The starting design is a nanobody that sits across helices, strands and loops of its target, a DUF1659 domain-containing protein from Lactobacillus.

The target sequence, possibly a single domain of that protein: MKTNLVEQSVKFGFSGAKYKDNLKERTFKNLKLDADAQKVAQVGRALSTLQKDDGLQSAMLIQHHELELDANE

The starting nanobody: QVQLQESGGGLVQAGGSLRLSCAASGTIYRILLMGWYRQAPGKEREFVATITFDGNIDYADSVKGRFTISRDNAKNTVYLQMNSLKPEDTAVYYCAVLEMLDLSGFSAEPYWGQGTQVTVSS

Every structure here, and every gain, loss or tie, is computed rather than measured.

The binder's Leu33, Tyr37, Leu98, Pro110 and Trp112 gather around Leu50 on a target helix, while its Leu32, Phe53 and Met100 lie against Phe28 on a target strand. Binder Asp54, Asp58 and Asp102 form salt bridges with target Arg26, Lys18 and Lys32, respectively. Each mutant is built on, and compared with, the best design so far, called the incumbent. Residues belong to the binder unless marked as the target's.

With p.Leu33Phe + p.Thr52Asn, predicted affinity decreases. Leu33 in CDR1 rests against target Leu47, Leu50 and Gln51, whereas Thr52 in CDR2 only grazes target Arg26 and Gln51. The mutant cannot be placed reliably on the target, so its contacts are unknown, and neither edit can be blamed alone.

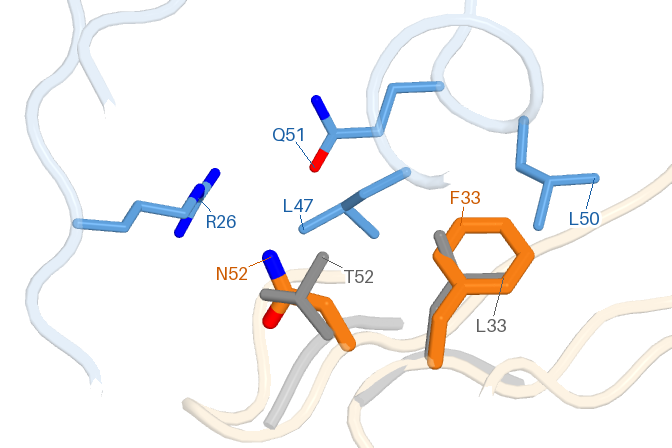
The p.Leu33Phe + p.Thr52Asn edits near target Arg26, Leu47, Leu50 and Gln51, with old side chains gray, new ones orange and target residues blue. These views use one predicted model apiece and draw its polar contacts as dashes; a bond that most other predictions lack is treated as absent in the text.

The edit p.Leu33Arg sends computed binding sharply down. Again no dependable pose emerges. A likely reason is that arginine brings a charge against two target leucines, where it would have to shed water without finding a partner.

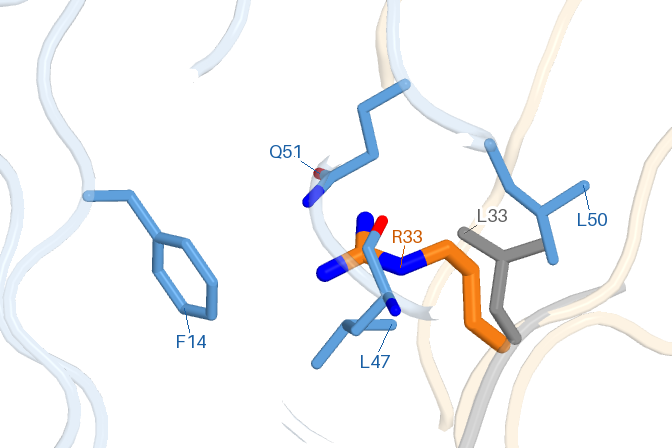
The p.Leu33Arg mutant laid onto the earlier pose, beside target Phe14, Leu47, Leu50 and Gln51.

After p.Ile57Thr, predicted affinity is essentially unchanged. Neither side chain at this CDR2 position keeps in contact with the target, which fits the neutral result. The starting design remains the incumbent.

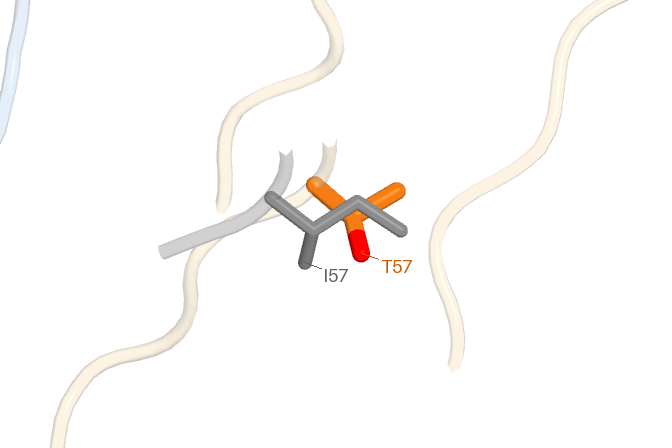
The p.Ile57Thr edit, with no target residue near enough to draw.

Under p.Leu32Val + p.Phe53Asp + p.Asp102Tyr, computed binding goes up, and this mutant becomes the incumbent. Val32 keeps leucine's contact with target Phe28. Position 53 trades packing on that ring for a salt bridge to target Arg26. Tyr102 still leans on target Lys32, giving up a salt bridge but also removing a negative charge near target Asp34. Elsewhere, Asp54 gains a salt bridge to target Lys24, Asn56 a hydrogen bond to target Gln51, and Met100 a contact with target Val43. Better charge matching is a plausible explanation, though the three edits share the credit.

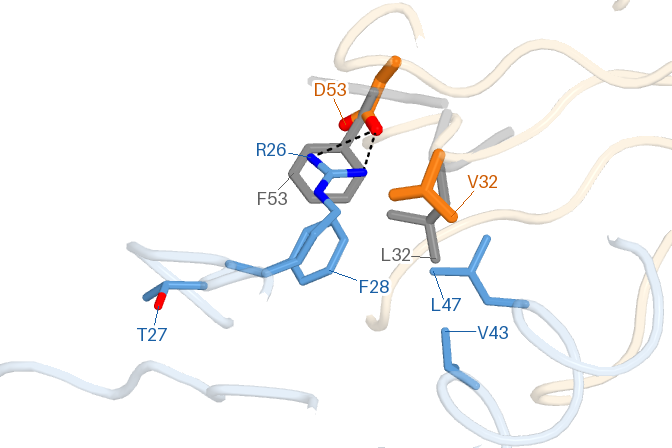
The p.Leu32Val + p.Phe53Asp edits among target Arg26, Thr27, Phe28, Val43 and Leu47.

Predicted affinity decreases with p.Thr52Phe. Where threonine hardly reaches the target, phenylalanine presses on target Arg26, Phe28 and Gln51, and Thr50 gains a hydrogen bond to that glutamine. However, Leu33 loses its contact with the glutamine, and the salt bridges from Asp53 to target Arg26 and from Asp54 to target Lys24 disappear. The ring seems to displace more useful interactions than it adds.

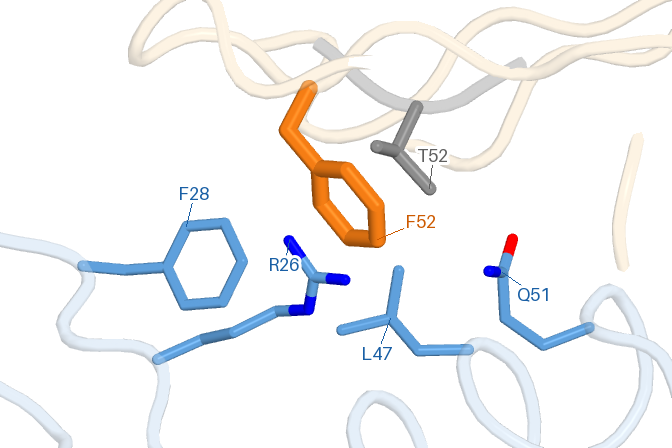
The p.Thr52Phe edit with target Arg26, Phe28, Leu47 and Gln51.

For p.Asp53Asn + p.Leu103Trp, computed binding goes down a long way. Neutral Asn53 rests on target Phe28 instead of pairing with target Arg26. In CDR3, Trp103 brushes target Lys32, where the incumbent's leucine has no lasting contact. Asp54 also loses its bridge to target Lys24 and its packing on target Arg26, and Asn56 loses its hydrogen bond. The missing charge is a reasonable suspect, but this pair cannot separate the two edits.

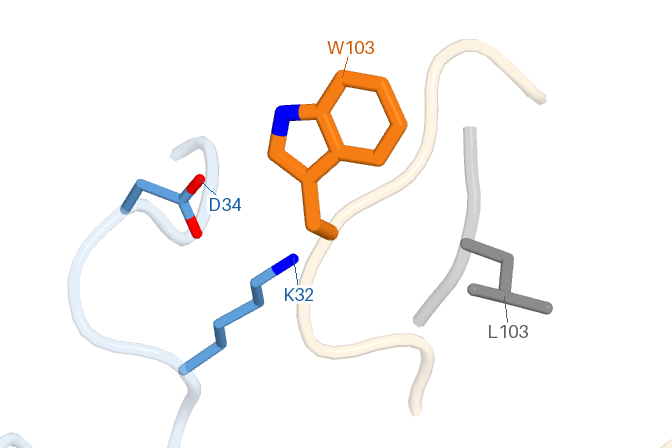
The p.Leu103Trp edit near target Lys32 and Asp34, with the old binder laid onto the new pose.

The mutant p.Thr50Ile decreases predicted affinity. Threonine at this CDR2 position skims target Leu50 and Gln51, while isoleucine sits firmly against the glutamine. Asn56 no longer hydrogen-bonds to that residue, and Asp58 stops packing on target Lys18 and Lys52. The new side chain may disturb the polar contacts around it.

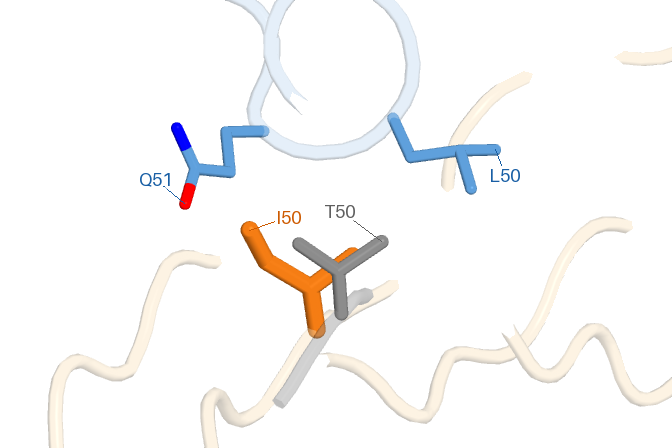
The p.Thr50Ile edit beside target Leu50 and Gln51.

Combining p.Asn56Arg + p.Tyr59Phe + p.Leu98Phe drives computed binding steeply down. In the incumbent, Asn56 hydrogen-bonds to target Gln51, Tyr59 makes a backbone hydrogen bond to target Lys52, and Leu98 nestles against target Ala46, Leu47 and Leu50. The mutant has no trustworthy pose. Arginine near a basic surface and a rigid ring against the helix could each be responsible.

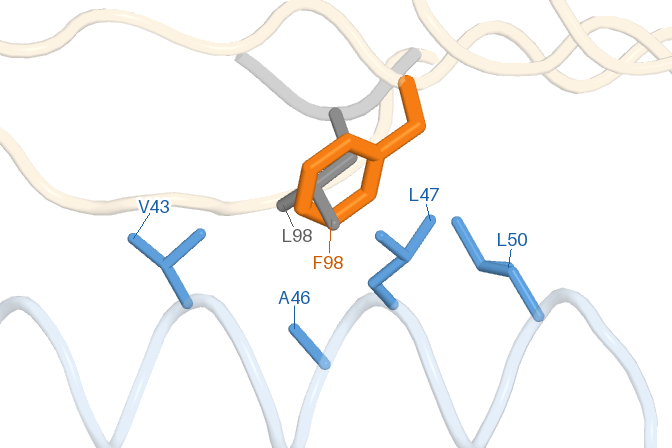
The p.Leu98Phe edit facing target Val43, Ala46, Leu47 and Leu50.

With p.Tyr29Arg, computed binding holds about level. The incumbent's Tyr29 in CDR1 only just reaches target Asn30, and arginine finds no steady partner, so little appears to be at stake. The edit is not kept.

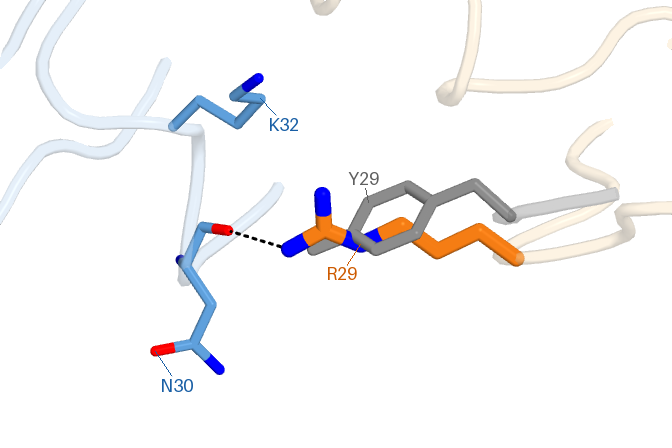
The p.Tyr29Arg edit near target Asn30 and Lys32.

The pair p.Asn56Tyr + p.Tyr59Gln brings a large decrease in predicted affinity. Tyr56 lies against target Tyr19 and Lys24 in place of the hydrogen bond to target Gln51, and position 59 goes from a backbone hydrogen bond with target Lys52 to a faint touch. Asp54 loses its bridge to target Lys24 and its packing on target Arg26, while Met100 leaves target Leu31. New aromatic packing apparently fails to pay for a disrupted polar network.

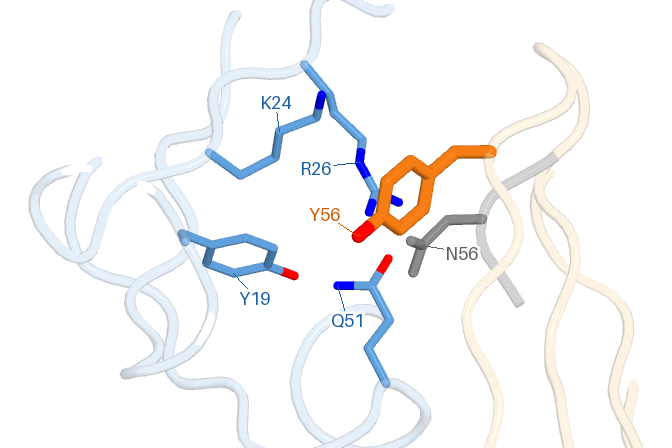
The p.Asn56Tyr edit with target Tyr19, Lys24, Arg26 and Gln51.

When p.Leu103Trp is made alone, computed binding goes down. Tryptophan settles on target Lys32 where leucine has no stable contact, so the contacts do not explain the loss. The drop is smaller than with p.Asp53Asn + p.Leu103Trp on the same incumbent, which suggests that Asp53 matters in its own right.

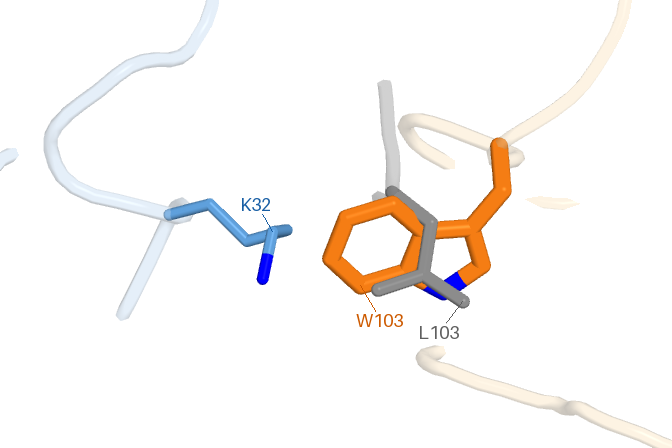
The p.Leu103Trp edit beside target Lys32.

Predicted affinity decreases greatly with p.Leu33Tyr. Leucine's fit against target Leu47, Leu50 and Gln51 gives way to a complex that cannot be modelled with confidence. Phenylalanine, arginine and tyrosine are all larger than leucine, so limited room would fit all three results, although phenylalanine comes with a second edit.

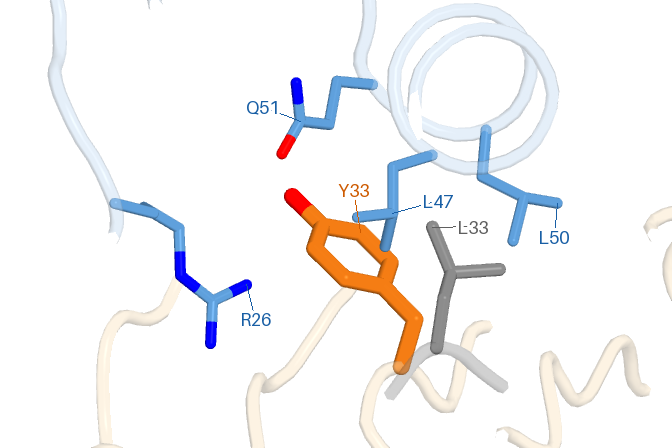
The p.Leu33Tyr edit among target Arg26, Leu47, Leu50 and Gln51.

With p.Pro110Ile, predicted affinity increases, and the edit joins the incumbent. Both side chains at this CDR3 position contact target Leu50. Arg30 exchanges a hydrogen bond to the backbone of target Lys29 for packing on target Phe28, close to the like charge of target Arg26. Tyr102 gains contact with target Asn30, while Val32 and Tyr37 lose packing on target Phe28 and Leu50, respectively. These mixed shifts give no clear explanation, but isoleucine may fit the helix better or free the backbone from proline's constraint.

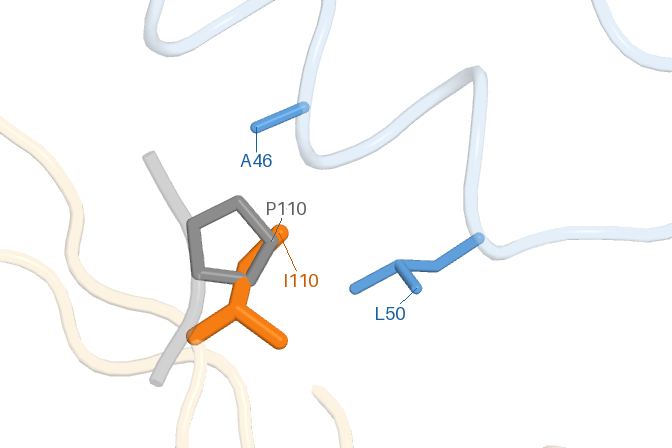
The p.Pro110Ile edit next to target Ala46 and Leu50.

Computed binding goes far down with p.Thr50Asn + p.Ala108Ser. Asn50, like threonine, only grazes target Gln51, and Ser108 keeps alanine's contact with target Val43. Val32 regains target Phe28, but Leu33 and Phe47 both lose target Gln51, and Asp54 loses its bridge to target Lys24. A hydroxyl against nonpolar valine could be costly, as could a disturbance around the glutamine.

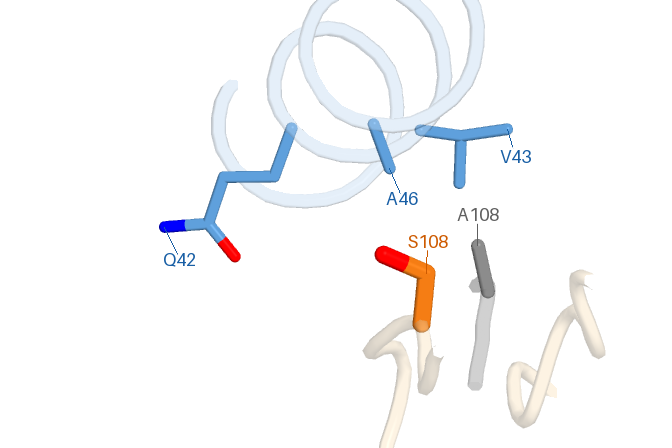
The p.Ala108Ser edit with target Gln42, Val43 and Ala46.

The edits p.Met100Leu + p.Leu103Asp increase predicted affinity, and both are carried forward. Leu100 retains methionine's packing on target Phe28, though not on target Val43. Asp103 turns a glancing contact with target Lys32 into a backbone hydrogen bond. That bond may help anchor CDR3, and leucine has less flexibility to lose on binding than methionine, but neither contribution is isolated.

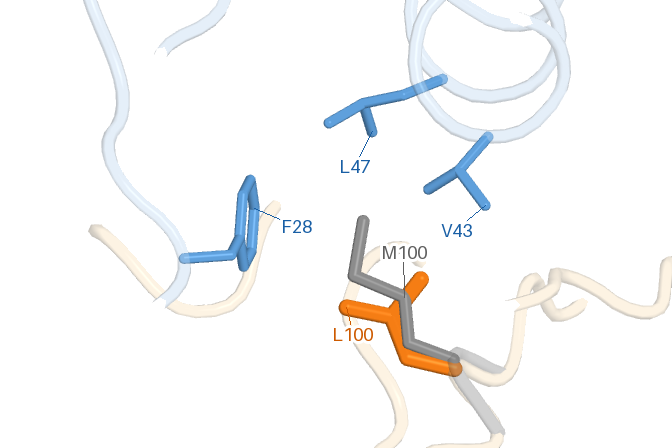
The p.Met100Leu edit beside target Phe28, Val43 and Leu47.

Following p.Gly105Asp, computed binding goes down. Glycine in CDR3 lightly touches target Lys32 and Ala35, whereas aspartate forms a salt bridge with target Lys39. Tyr37 and Ile110 also gain packing on the target helix. Yet Leu33, Phe47 and Asn56 all lose their hold on target Gln51, so the new bridge may come at the price of shifting the binder.

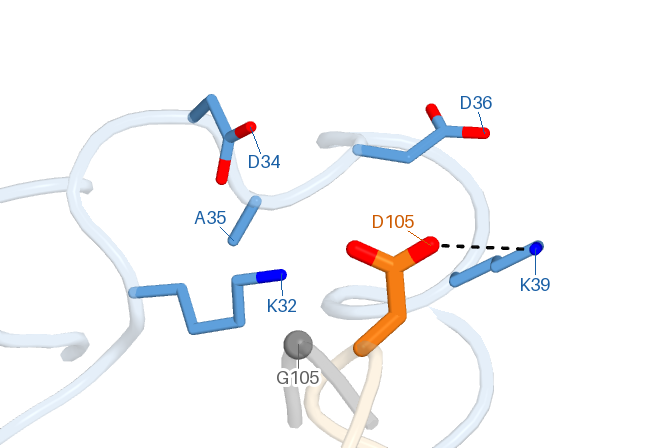
The p.Gly105Asp edit near target Lys32, Asp34, Ala35, Asp36 and Lys39.

The mutant p.Asp103His leaves predicted affinity about the same, and Asp103 stays. Histidine merely brushes target Lys32, without the backbone hydrogen bond. This suggests that neither that bond nor the negative charge is essential, and cautions against crediting them for the earlier gain.

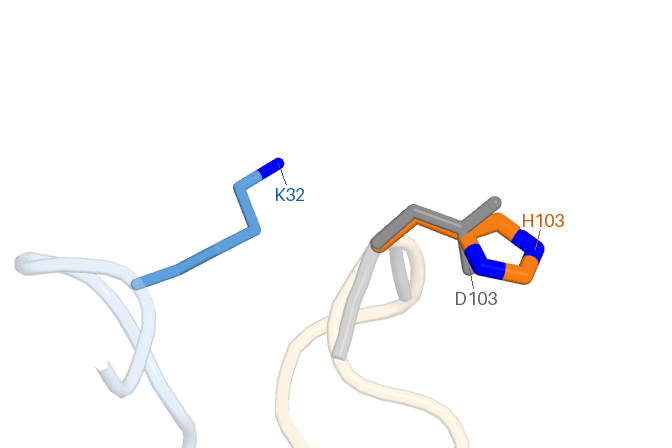
The p.Asp103His edit next to target Lys32.

With p.Thr52Ala + p.Leu98Val + p.Tyr102Gln, computed binding goes down heavily. Positions 52 and 102 make only light contacts before and after, and Val98 still meets target Ala46, Leu47 and Leu50. The clearer changes lie elsewhere: Phe47 and Asn56 lose target Gln51, and Tyr59 loses its bond to target Lys52. New contacts, including a backbone hydrogen bond from Val32 to target Arg26, apparently do not compensate. The smaller side chains may let the binder settle differently, but no single edit can be held responsible.

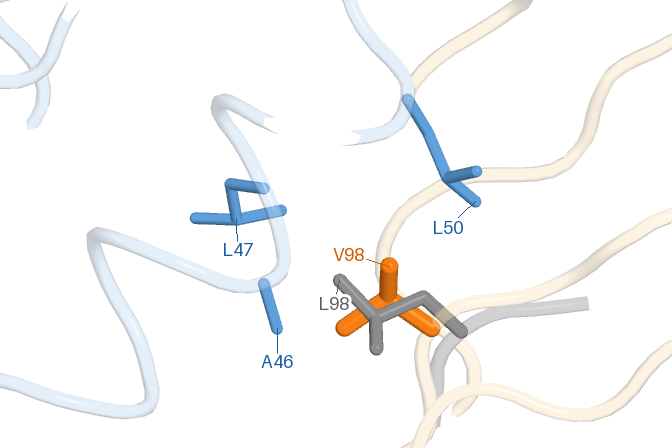
The p.Leu98Val edit against target Ala46, Leu47 and Leu50.

The best design overall carries p.Leu32Val + p.Phe53Asp + p.Met100Leu + p.Asp102Tyr + p.Leu103Asp + p.Pro110Ile. Its predicted affinity is far above that of the starting design, and its interface is modelled with confidence.

Its sequence: QVQLQESGGGLVQAGGSLRLSCAASGTIYRIVLMGWYRQAPGKEREFVATITDDGNIDYADSVKGRFTISRDNAKNTVYLQMNSLKPEDTAVYYCAVLELLYDSGFSAEIYWGQGTQVTVSS

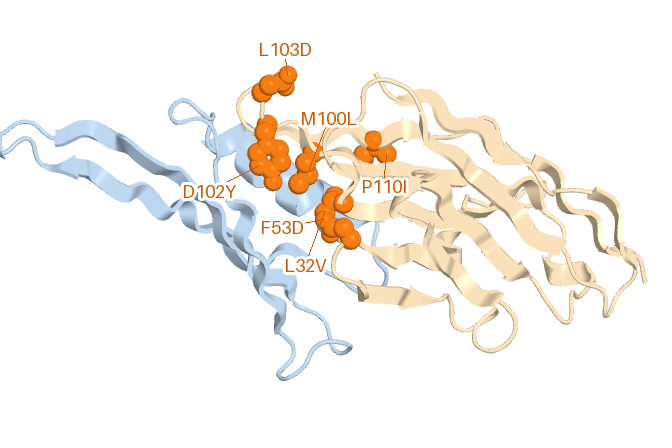
The whole final complex, with the target pale blue, the binder pale orange and side chains that differ from the start shown as orange spheres.

Against this target, the predictions favor an aliphatic core with a polar, acidic edge. Leu33, Leu98 and Ile110 cover the helix around target Leu50, supported by framework Tyr37 and Trp112. Val32 and Leu100 meet target Phe28, and the small Ala108 meets target Val43. Phe106, never edited, lies among target Val10, Phe12, Phe28, Leu31, Val40 and Val43 in the final model.

At the edge, the predictions favor aspartates at 53 and 54 facing the basic patch of target Arg26 and Lys24, with Asp58 and Asp61 pairing with target Lys18 and Lys52. They also favor keeping the modest polar side chains Thr50, Thr52 and Asn56 around target Gln51, whose contacts are lost in many of the poorer mutants. Positions 29 and 57 tolerate the edits tried, and position 103 accepts aspartate or histidine.

The computed results argue against larger or charged residues at 33, extra hydrophobic bulk at 50 and 52, tryptophan at 103 and aspartate at 105. Above all, they disfavor winning a new contact at the expense of the existing network around target Lys24, Arg26 and Gln51.